# Minibinder design against a Sushi domain-containing protein

The target is a Sushi domain-containing protein from Euteleosteomorpha.

Target sequence: MSSALHKHVLKMVLLPPLAVSCGVPSAPANGGVLAADYSVGTRVTYFCNSGYRLSSKELTTTVCQPDGTWSNHNKIPRCIVISCGDLPTPPNGKKIGTQTTFGASAIFSCNLGYMLTGSTVRECLLSGLWSGMDTQLCVCVSGHCGIPEQIVNGQSKIEHGNFTFGSVVFYDCNPGYYLFGSSVLTCQPMGQWDKPLPECIGKLEIEFRETKDSGMSFIMFQIL

Starting binder sequence: DMEQQFDNLLQLLQNLKAASDGDDDDGYYDVDEVAETIQDFMERAKARGYDEMLRRVFERLRR

Here is the predicted structure of the unmutated complex.
């Protein structure tokens, strides 16, 4: 008798009786089980289909016991849909997309007069997290910065229409005046101009009144 | 069916890969017990001459 055959027979005799197969283990809905076989001592692993996760870490495996039963006594884990949780609709804005499961997308926009901060599109990832920035806010781009204030000895010109966010005002001084400050103001989202009003400062008007003291001419200044 | 079991292996490996890429929560697998199952399956598959099917699983996983 060959040594290889003898060892093979001994291995078979040392195994539990042939009635000790635990059978095919129950698999979770939307999942499966990986098993080498169903004999005593075999450990099998549950898994879920793409887009699902196991309900419990403690139930990931089971072992075939000598009495022909699985160690988990048919208490199998569930495959639950990966969910990233609800996303709030931003005040003064809209959210398109109601699903919160793996692969779902949410698209954010703001009502007229508001600007979105945060990601425009968020996607539910396999990690159970939404992609992009956590917070979407619609920030008022203003009701109005208001009609630009007039400056003394100068005038303003608005470049874009209606004194809302992104409107630009240019200031210019009348002849004979210098502009101090910014000549360009931009309406900010919160309804204020980005810089203070400039000033138009009059040039010194020089009135020449010639005097001949000590051989020098004197210039008298007059501010208008 | 061994073809089905290799499909099951691929899905399990993909799930483990996705779980490791997530947040601090390791996902929902006992990694040590799952690793023993996978190693045992692979060893038995190699002993039964399924080397090419195992190669295909890992080829698909690396995409």
């Amino acid at each position: 008798m060959s040594s290889a055959l003898h060892k093979h027979v001994l291995k078979m005799v040392l195994l539990p009786p042939l009635a000790v197969s635990c059978g095919v283990p129950s698999a979770p809905a939307n999942g499966g089980v990986l098993a080498a076989d169903y004999s005593v001592g075999t450990r099998v692993t549950y898994f879920c289909n793409s887009g699902y996760r196991l309900s419990s870490k403690e139930l990931t495996t089971t072992v075939c016991q000598p009495d022909g039963t699985w160690s988990n006594h048919n208490k199998i884990p569930r495959c639950i849909v990966i969910s990233c949780g609800d996303l709030p609709t931003p005040p003064n804005g809209k959210k398109i997309g109601t699903q919160t499961t793996f692969g779902a997308s949410a698209i954010f926009s703001c009502n007229l007069g508001y600007m979105l901060t945060g990601s425009t599109v968020r996607e539910c990832l396999l990690s159970g997290l939404w992609s992009g920035m956590d917070t979407q806010l619609c920030v008022c781009v203003s009701g109005h910065c208001g009609i630009p204030e007039q400056i003394v000895n100068g005038q303003s010109k608005i470049e874009h229409g209606n004194f809302t966010f992104g409107s630009v005002v240019f200031y210019d001084c009348n002849p004979g005046y210098y502009l101090f400050g910014s000549s360009v103001l931009t309406c900010q989202p919160m309804g204020q101009w980005d810089k203070p009003l400039p000033e138009c400062i009059g040039k010194l008007e020089i009135e020449f009144r010639e005097t001949k003291d000590s051989g020098m001419s004197f210039i008298m200044f007059q501010i208008l | 069916d061994m073809e089905q079991q290799f499909d099951n292996l691929l899905q399990l490996l993909q799930n483990l890969k996705a779980a490791s890429d997530g947040d601090d929560d390791d996902g929902y697998y006992d990694v040590d017990e799952v690793a023993e199952t996978i190693q045992d399956f692979m060893e038995r598959a190699k002993a039964r001459g399924y080397d090419e099917m195992l190669r295909r699983v890992f080829e698909r996983l690396r995409r």

All structures and binding outcomes described here come from computation, not from measurement.

## The two helices and their connecting loop

Carrying Gln5Glu in helix 1, the binder is predicted to bind less well than the starting design. The replacement trades a neutral amide for a negative charge of similar size. Neither version settles into a reliable position on the target, so no contact accounts for the difference. The starting design remains the current lead.

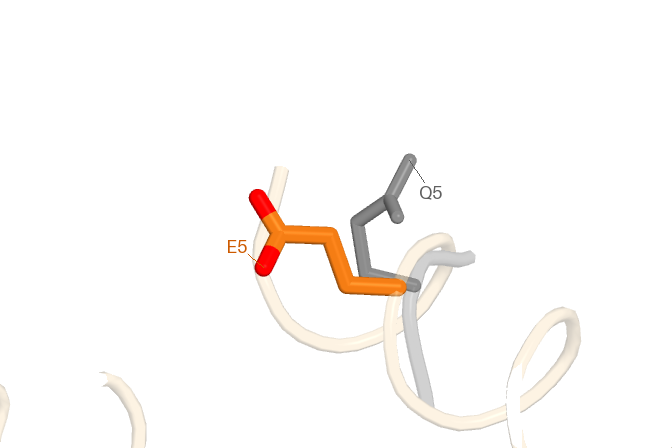
Gln5Glu with the old binder overlaid on the new pose, the old side chain gray and the new one orange; target residues, blue in these close-ups, are too distant to appear here. Dashes in these pictures mark polar contacts in a single prediction; the discussion ignores those that don't recur across predictions.

With Tyr28Asp and Tyr29Trp together in the binder's loop, predicted binding goes down. One aromatic ring gives way to a small acid while its neighbour grows larger. The placement of the binder is uncertain both before and after, and the effects of the two replacements cannot be separated. Both are dropped.

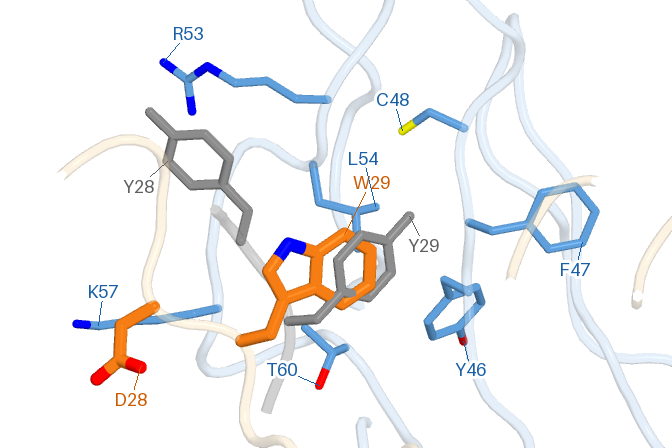
Tyr28Asp and Tyr29Trp, with target residues including Phe47, Arg53, Leu54 and Lys57.

Introduce Ile38Leu in helix 2 and there is essentially no shift in predicted binding. The two side chains are equally large and similarly hydrophobic, differing in where they branch. The binder still has no well-defined way of docking, and Ile38 stays.

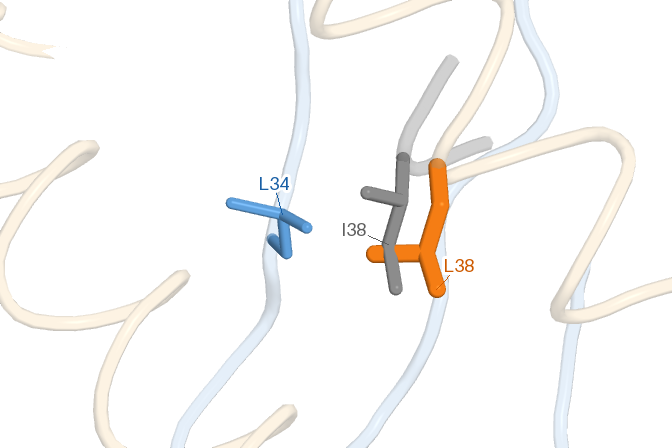
Ile38Leu, with the target's Leu34.

The binder's loop is altered by Tyr28Trp alone, and its modelled grip on the target tightens greatly. Where the tyrosine version has no dependable pose, Trp28 rests against the target's Arg53, Ile82 and Ser127. A broad indole ring can lie along an arginine side chain while also covering a hydrophobic group such as isoleucine, which may help the binder settle in one place. This mutant becomes the current lead.

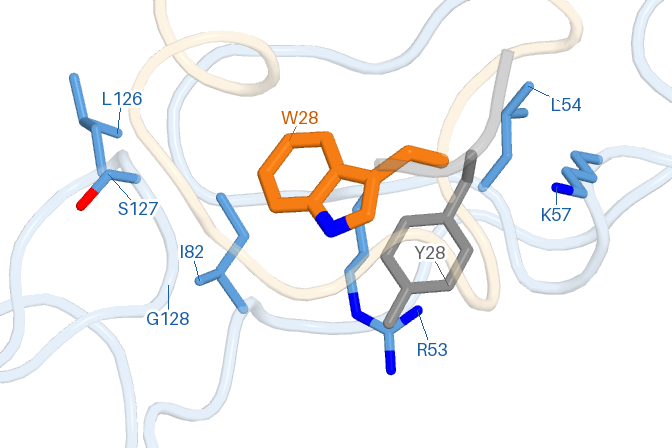
Tyr28Trp, with target residues including Arg53, Ile82 and Ser127.

## Helix 1

With Asn8Val, the binder is predicted to be much impaired in binding relative to the current lead. Its Asn8 forms a hydrogen bond to the backbone of the target's Val33 and lies against Phe47. Val8 keeps the Phe47 contact and adds one with the target's Leu34, but cannot make the hydrogen bond, and the binder's Leu12 loses touch with the target's Thr45. Valine branches close to the backbone and is a mediocre helix former, so its shape may matter as well as the missing bond. Asn8 is retained.

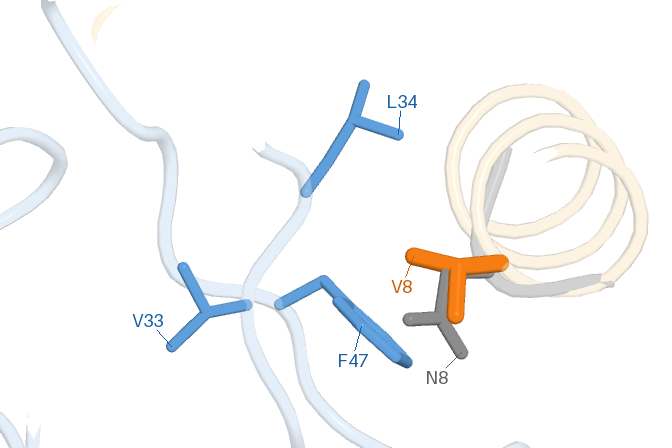
Asn8Val, with the target's Val33, Leu34 and Phe47.

When the binder takes Gln5Asn, predicted binding falls sharply. In the current lead, Gln5 reaches the backbone of the target's Ala35 with a hydrogen bond, whereas the mutant can no longer be placed on the target with confidence. Asparagine offers the same amide on a side chain one carbon shorter, which suggests that reach matters here. Gln5 stays.

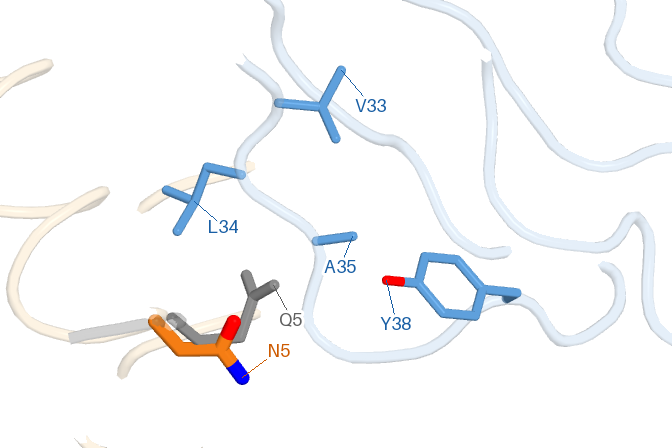
Gln5Asn, with the target's Val33, Leu34, Ala35 and Tyr38.

Introduce Asn8Phe and Asp21Glu together and the result is an improvement in predicted binding. Phe8 gives up the hydrogen bond to the target's Val33 but still lies against Phe47, now as one aromatic ring on another. At the far end of helix 1, Glu21 only grazes the target's Ser127 and Leu129, as Asp21 does.

Elsewhere, the binder's Gln11 gains a contact with the target's Ser50, while its Leu12 and Val34 lose theirs with the target's Leu34 and Thr45, respectively. Aromatic packing could contribute, as could glutamate's greater preference for a helix, but this mutant cannot assign the credit. Both replacements pass into the current lead.

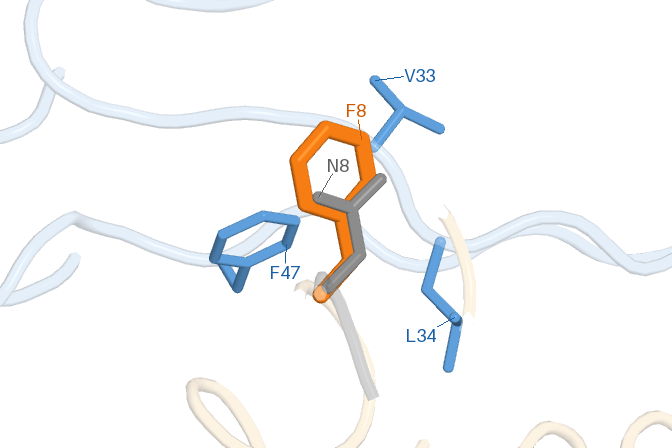
Asn8Phe, with the target's Val33, Leu34 and Phe47.

The binder is next altered by Phe8Met, and its predicted hold on the target loosens. Methionine still touches the target's Phe47, but two other contacts disappear: the hydrogen bond from the binder's Gln5 to the Ala35 backbone, and the packing of its Phe41 against the target's Ala36. The flexible side chain may seat helix 1 a little differently, and hydrophobicity alone does not seem to be enough at this position. Phe8 is kept.

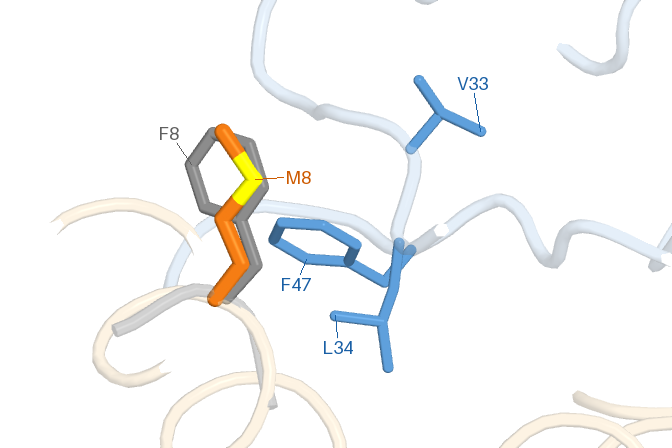
Phe8Met, with the target's Val33, Leu34 and Phe47.

## The loop and the Phe47 patch

Carrying Trp28Gly, the binder is improved in predicted binding over the current lead. The indole's contacts with the target's Arg53, Ile82 and Ser127 are gone, and Gly28 instead makes a backbone-to-backbone hydrogen bond with the target's Lys57. The binder's Gly27 makes another with Leu54, and its Asp25 gains a salt bridge with Arg53 and a backbone hydrogen bond to Lys57. The binder's Tyr29 gives up a contact with the target's Thr60.

Glycine takes little room and can adopt backbone angles that other residues find difficult. It probably lets the loop lie closer to the target, exchanging the packing of one large ring for several polar bonds. This mutant becomes the current lead.

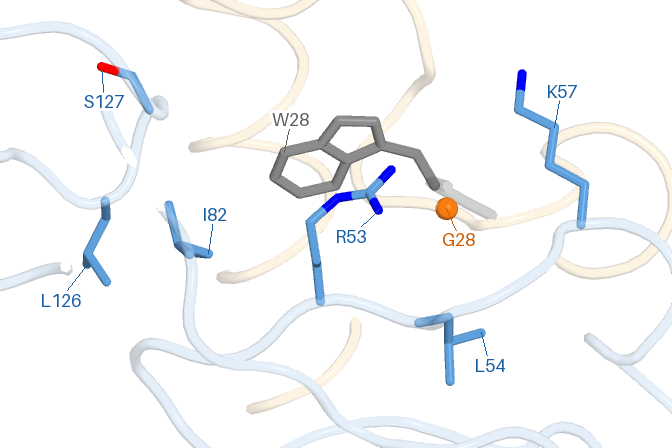
Trp28Gly, with target residues including Arg53, Leu54, Lys57 and Ile82.

With Phe8Asn, which restores the original residue in helix 1, predicted binding stays about where it is. Asn8 recovers the hydrogen bond to the backbone of the target's Val33 and continues to touch Phe47. An aromatic ring and a small hydrogen-bonding amide thus appear to be comparable solutions in this background, a reason not to credit Phe8 alone for the earlier gain alongside Glu21. The current lead keeps Phe8.

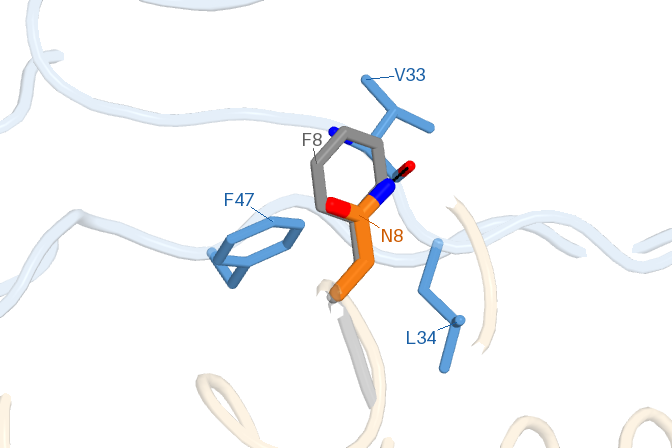
Phe8Asn, with the target's Val33, Leu34 and Phe47.

Introduce Tyr29Gly in the loop and what follows is a steep decline in predicted binding. The binder's Tyr29 packs against the target's Phe47 and Leu54 and forms a hydrogen bond to the backbone of Cys48. Glycine removes both the ring and its hydroxyl, and the mutant has no trustworthy pose. Tyrosine seems well suited to a hydrophobic patch with an exposed backbone group beside it, and probably anchors the loop. It stays in place.

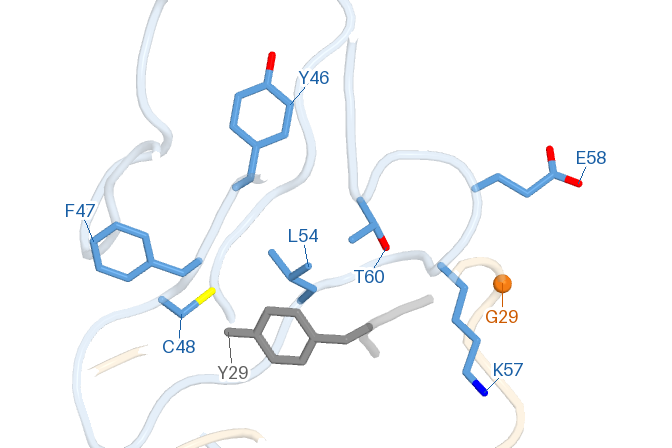
Tyr29Gly overlaid on the earlier design's pose, with target residues including Phe47, Cys48 and Leu54.

## The loop and the adjoining helix ends

The binder is altered by Ala19Glu near the end of helix 1 and Gly22Glu in the loop, and its computed grip becomes much looser. Position 19 has no consistent target contact in either form, while position 22 loses its faint contact with the target's Ser127 and Leu129.

The larger changes lie further along the loop. The binder's Asp25 loses its backbone hydrogen bond to the target's Lys57, Asp26 loses its salt bridge with the same lysine, and the backbone bond to Leu54 moves from Gly27 to Gly28. Two more negative charges beside an already acidic loop may distort it, although this mutant does not show which replacement is responsible. Neither is carried forward.

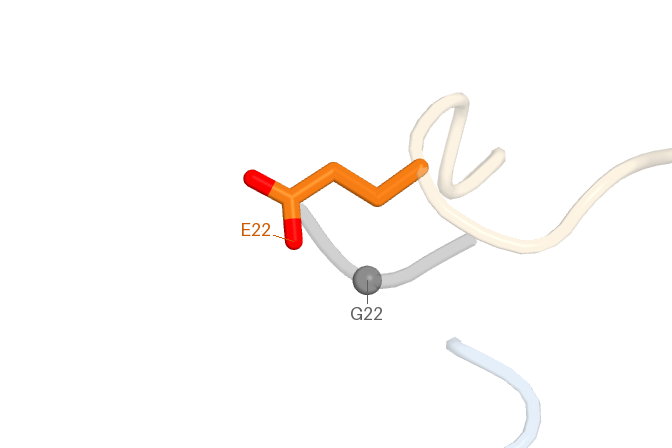
Gly22Glu with the old binder overlaid on the new pose, and no target residue near enough to be drawn.

Bearing both Gly28Asn and Tyr29Trp, the binder is predicted to bind far more weakly than the current lead. Before the change, Gly28 bonds to the backbone of the target's Lys57, and Tyr29 engages Phe47, Leu54 and Cys48. After it, the binder's position on the target is unresolved. A side chain at 28 may hinder the loop's close approach, and tryptophan at 29 is bulkier than tyrosine and lacks its hydroxyl. Either or both could be the cause, and Gly28 and Tyr29 remain.

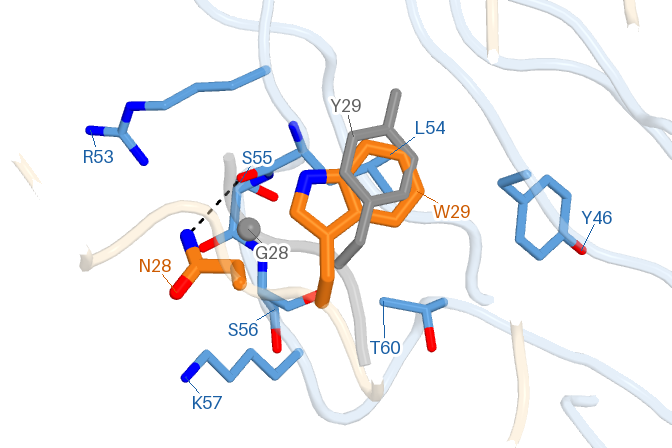
Gly28Asn and Tyr29Trp, with target residues including Arg53, Leu54, Lys57 and Thr60.

With Gly22Glu on its own, predicted binding drops. Gly22 brushes the target's Ser127 and Leu129, whereas Glu22 brushes only Ser127. So small a change in contacts explains little, and the cost may lie in reduced backbone freedom or extra charge where the loop leaves helix 1. Gly22 is retained.

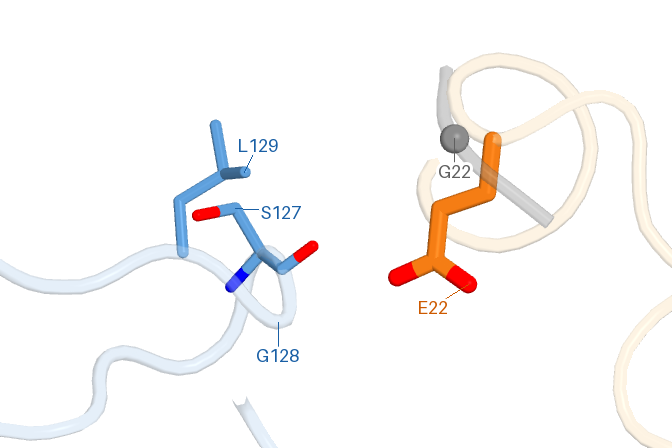
Gly22Glu, with the target's Ser127, Gly128 and Leu129.

Introduce Ala19Glu by itself and there is a large decline in predicted binding. Ala19 has no persistent contact with the target, and Glu19 comes just within reach of Arg53. Meanwhile, the binder's Asp25 loses both its salt bridge with Arg53 and its backbone hydrogen bond to Lys57, and Asp26 loses its salt bridge with Lys57.

Placing an acid near an arginine looks attractive, but here the glutamate may crowd or repel the aspartates that already serve this basic patch. This replacement alone is enough to cause a large predicted loss, like that of the double mutant with Gly22Glu. Ala19 stays.

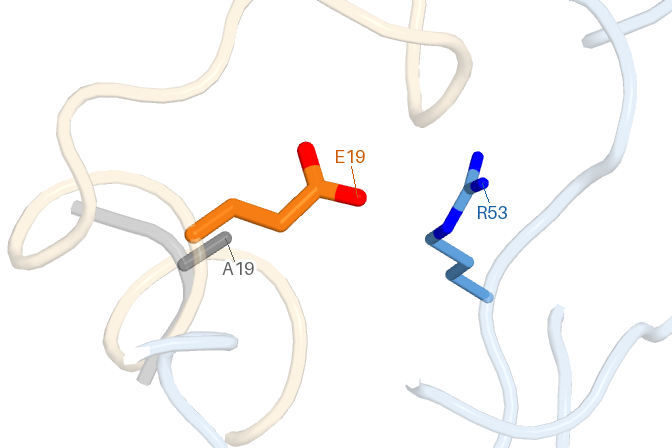
Ala19Glu, with the target's Arg53.

The binder is altered by Glu33Pro in helix 2, and its predicted grip stays much as it was. Glu33 packs against the target's Thr61 and forms a hydrogen bond with it, whereas Pro33 rests against the target's Arg43. The binder's Asp30 also stops packing against the target's Thr60. Proline is often tolerated near the start of a helix, and the new contact may offset those lost. The current lead keeps Glu33.

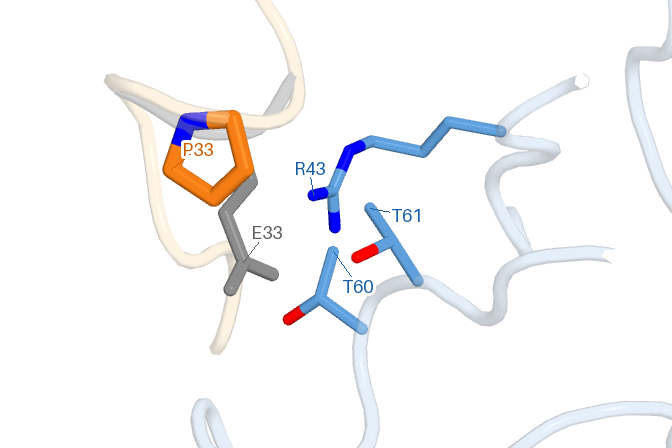
Glu33Pro, with the target's Arg43, Thr60 and Thr61.

## The whole interface

The best design overall is the lead established by Trp28Gly. It differs from the starting binder by Asn8Phe, Asp21Glu and Tyr28Gly, has a confidently modelled interface, and is predicted to bind far better.

Final binder sequence: DMEQQFDFLLQLLQNLKAASEGDDDDGGYDVDEVAETIQDFMERAKARGYDEMLRRVFERLRR

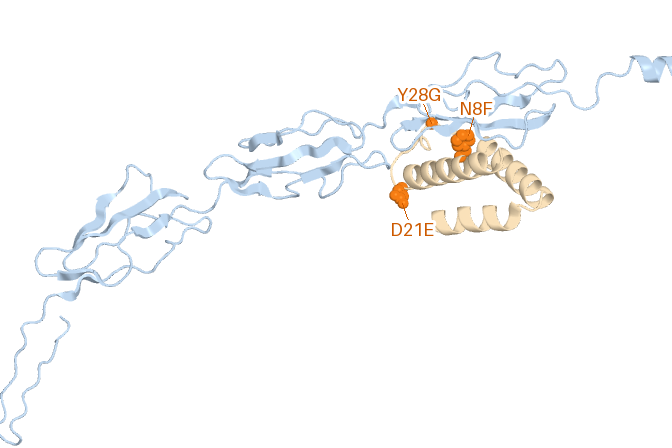
The final complex, with the target in pale blue, the binder in pale orange and the side chains that differ from the start as orange spheres.

The predictions favor a binder that surrounds the target's Phe47 with residues 8, 11 and 12 of helix 1 and Tyr29 of the loop. Position 29 appears to need tyrosine's combination of ring and hydroxyl, which also reaches the target's Leu54 and Cys48 backbone. Position 8 accepts phenylalanine or asparagine, while valine and methionine fare worse. Position 5 favors glutamine, long enough to bond to the target's Ala35 backbone.

Along the target's Arg53, Leu54 and Lys57, the predictions favor a closely fitting acidic loop, with Asp25 and Asp26 making salt bridges and Gly27 and Gly28 making backbone hydrogen bonds. At position 28, tryptophan does better than tyrosine, and glycine does better still.

Helix 2 completes the modelled interface. The binder's Thr37 packs on the target's Val44 and Thr45, Phe41 covers Leu34 to Ala36, and Arg44 and Arg48 form salt bridges with Asp37, though no mutant tests these positions. Position 33 tolerates either glutamate or proline.

The changes that the predictions advise against are shortening Gln5, removing the Tyr29 side chain, enlarging positions 28 and 29 together, and placing glutamate at 19 or 22, where small residues appear to leave the loop free to reach the target.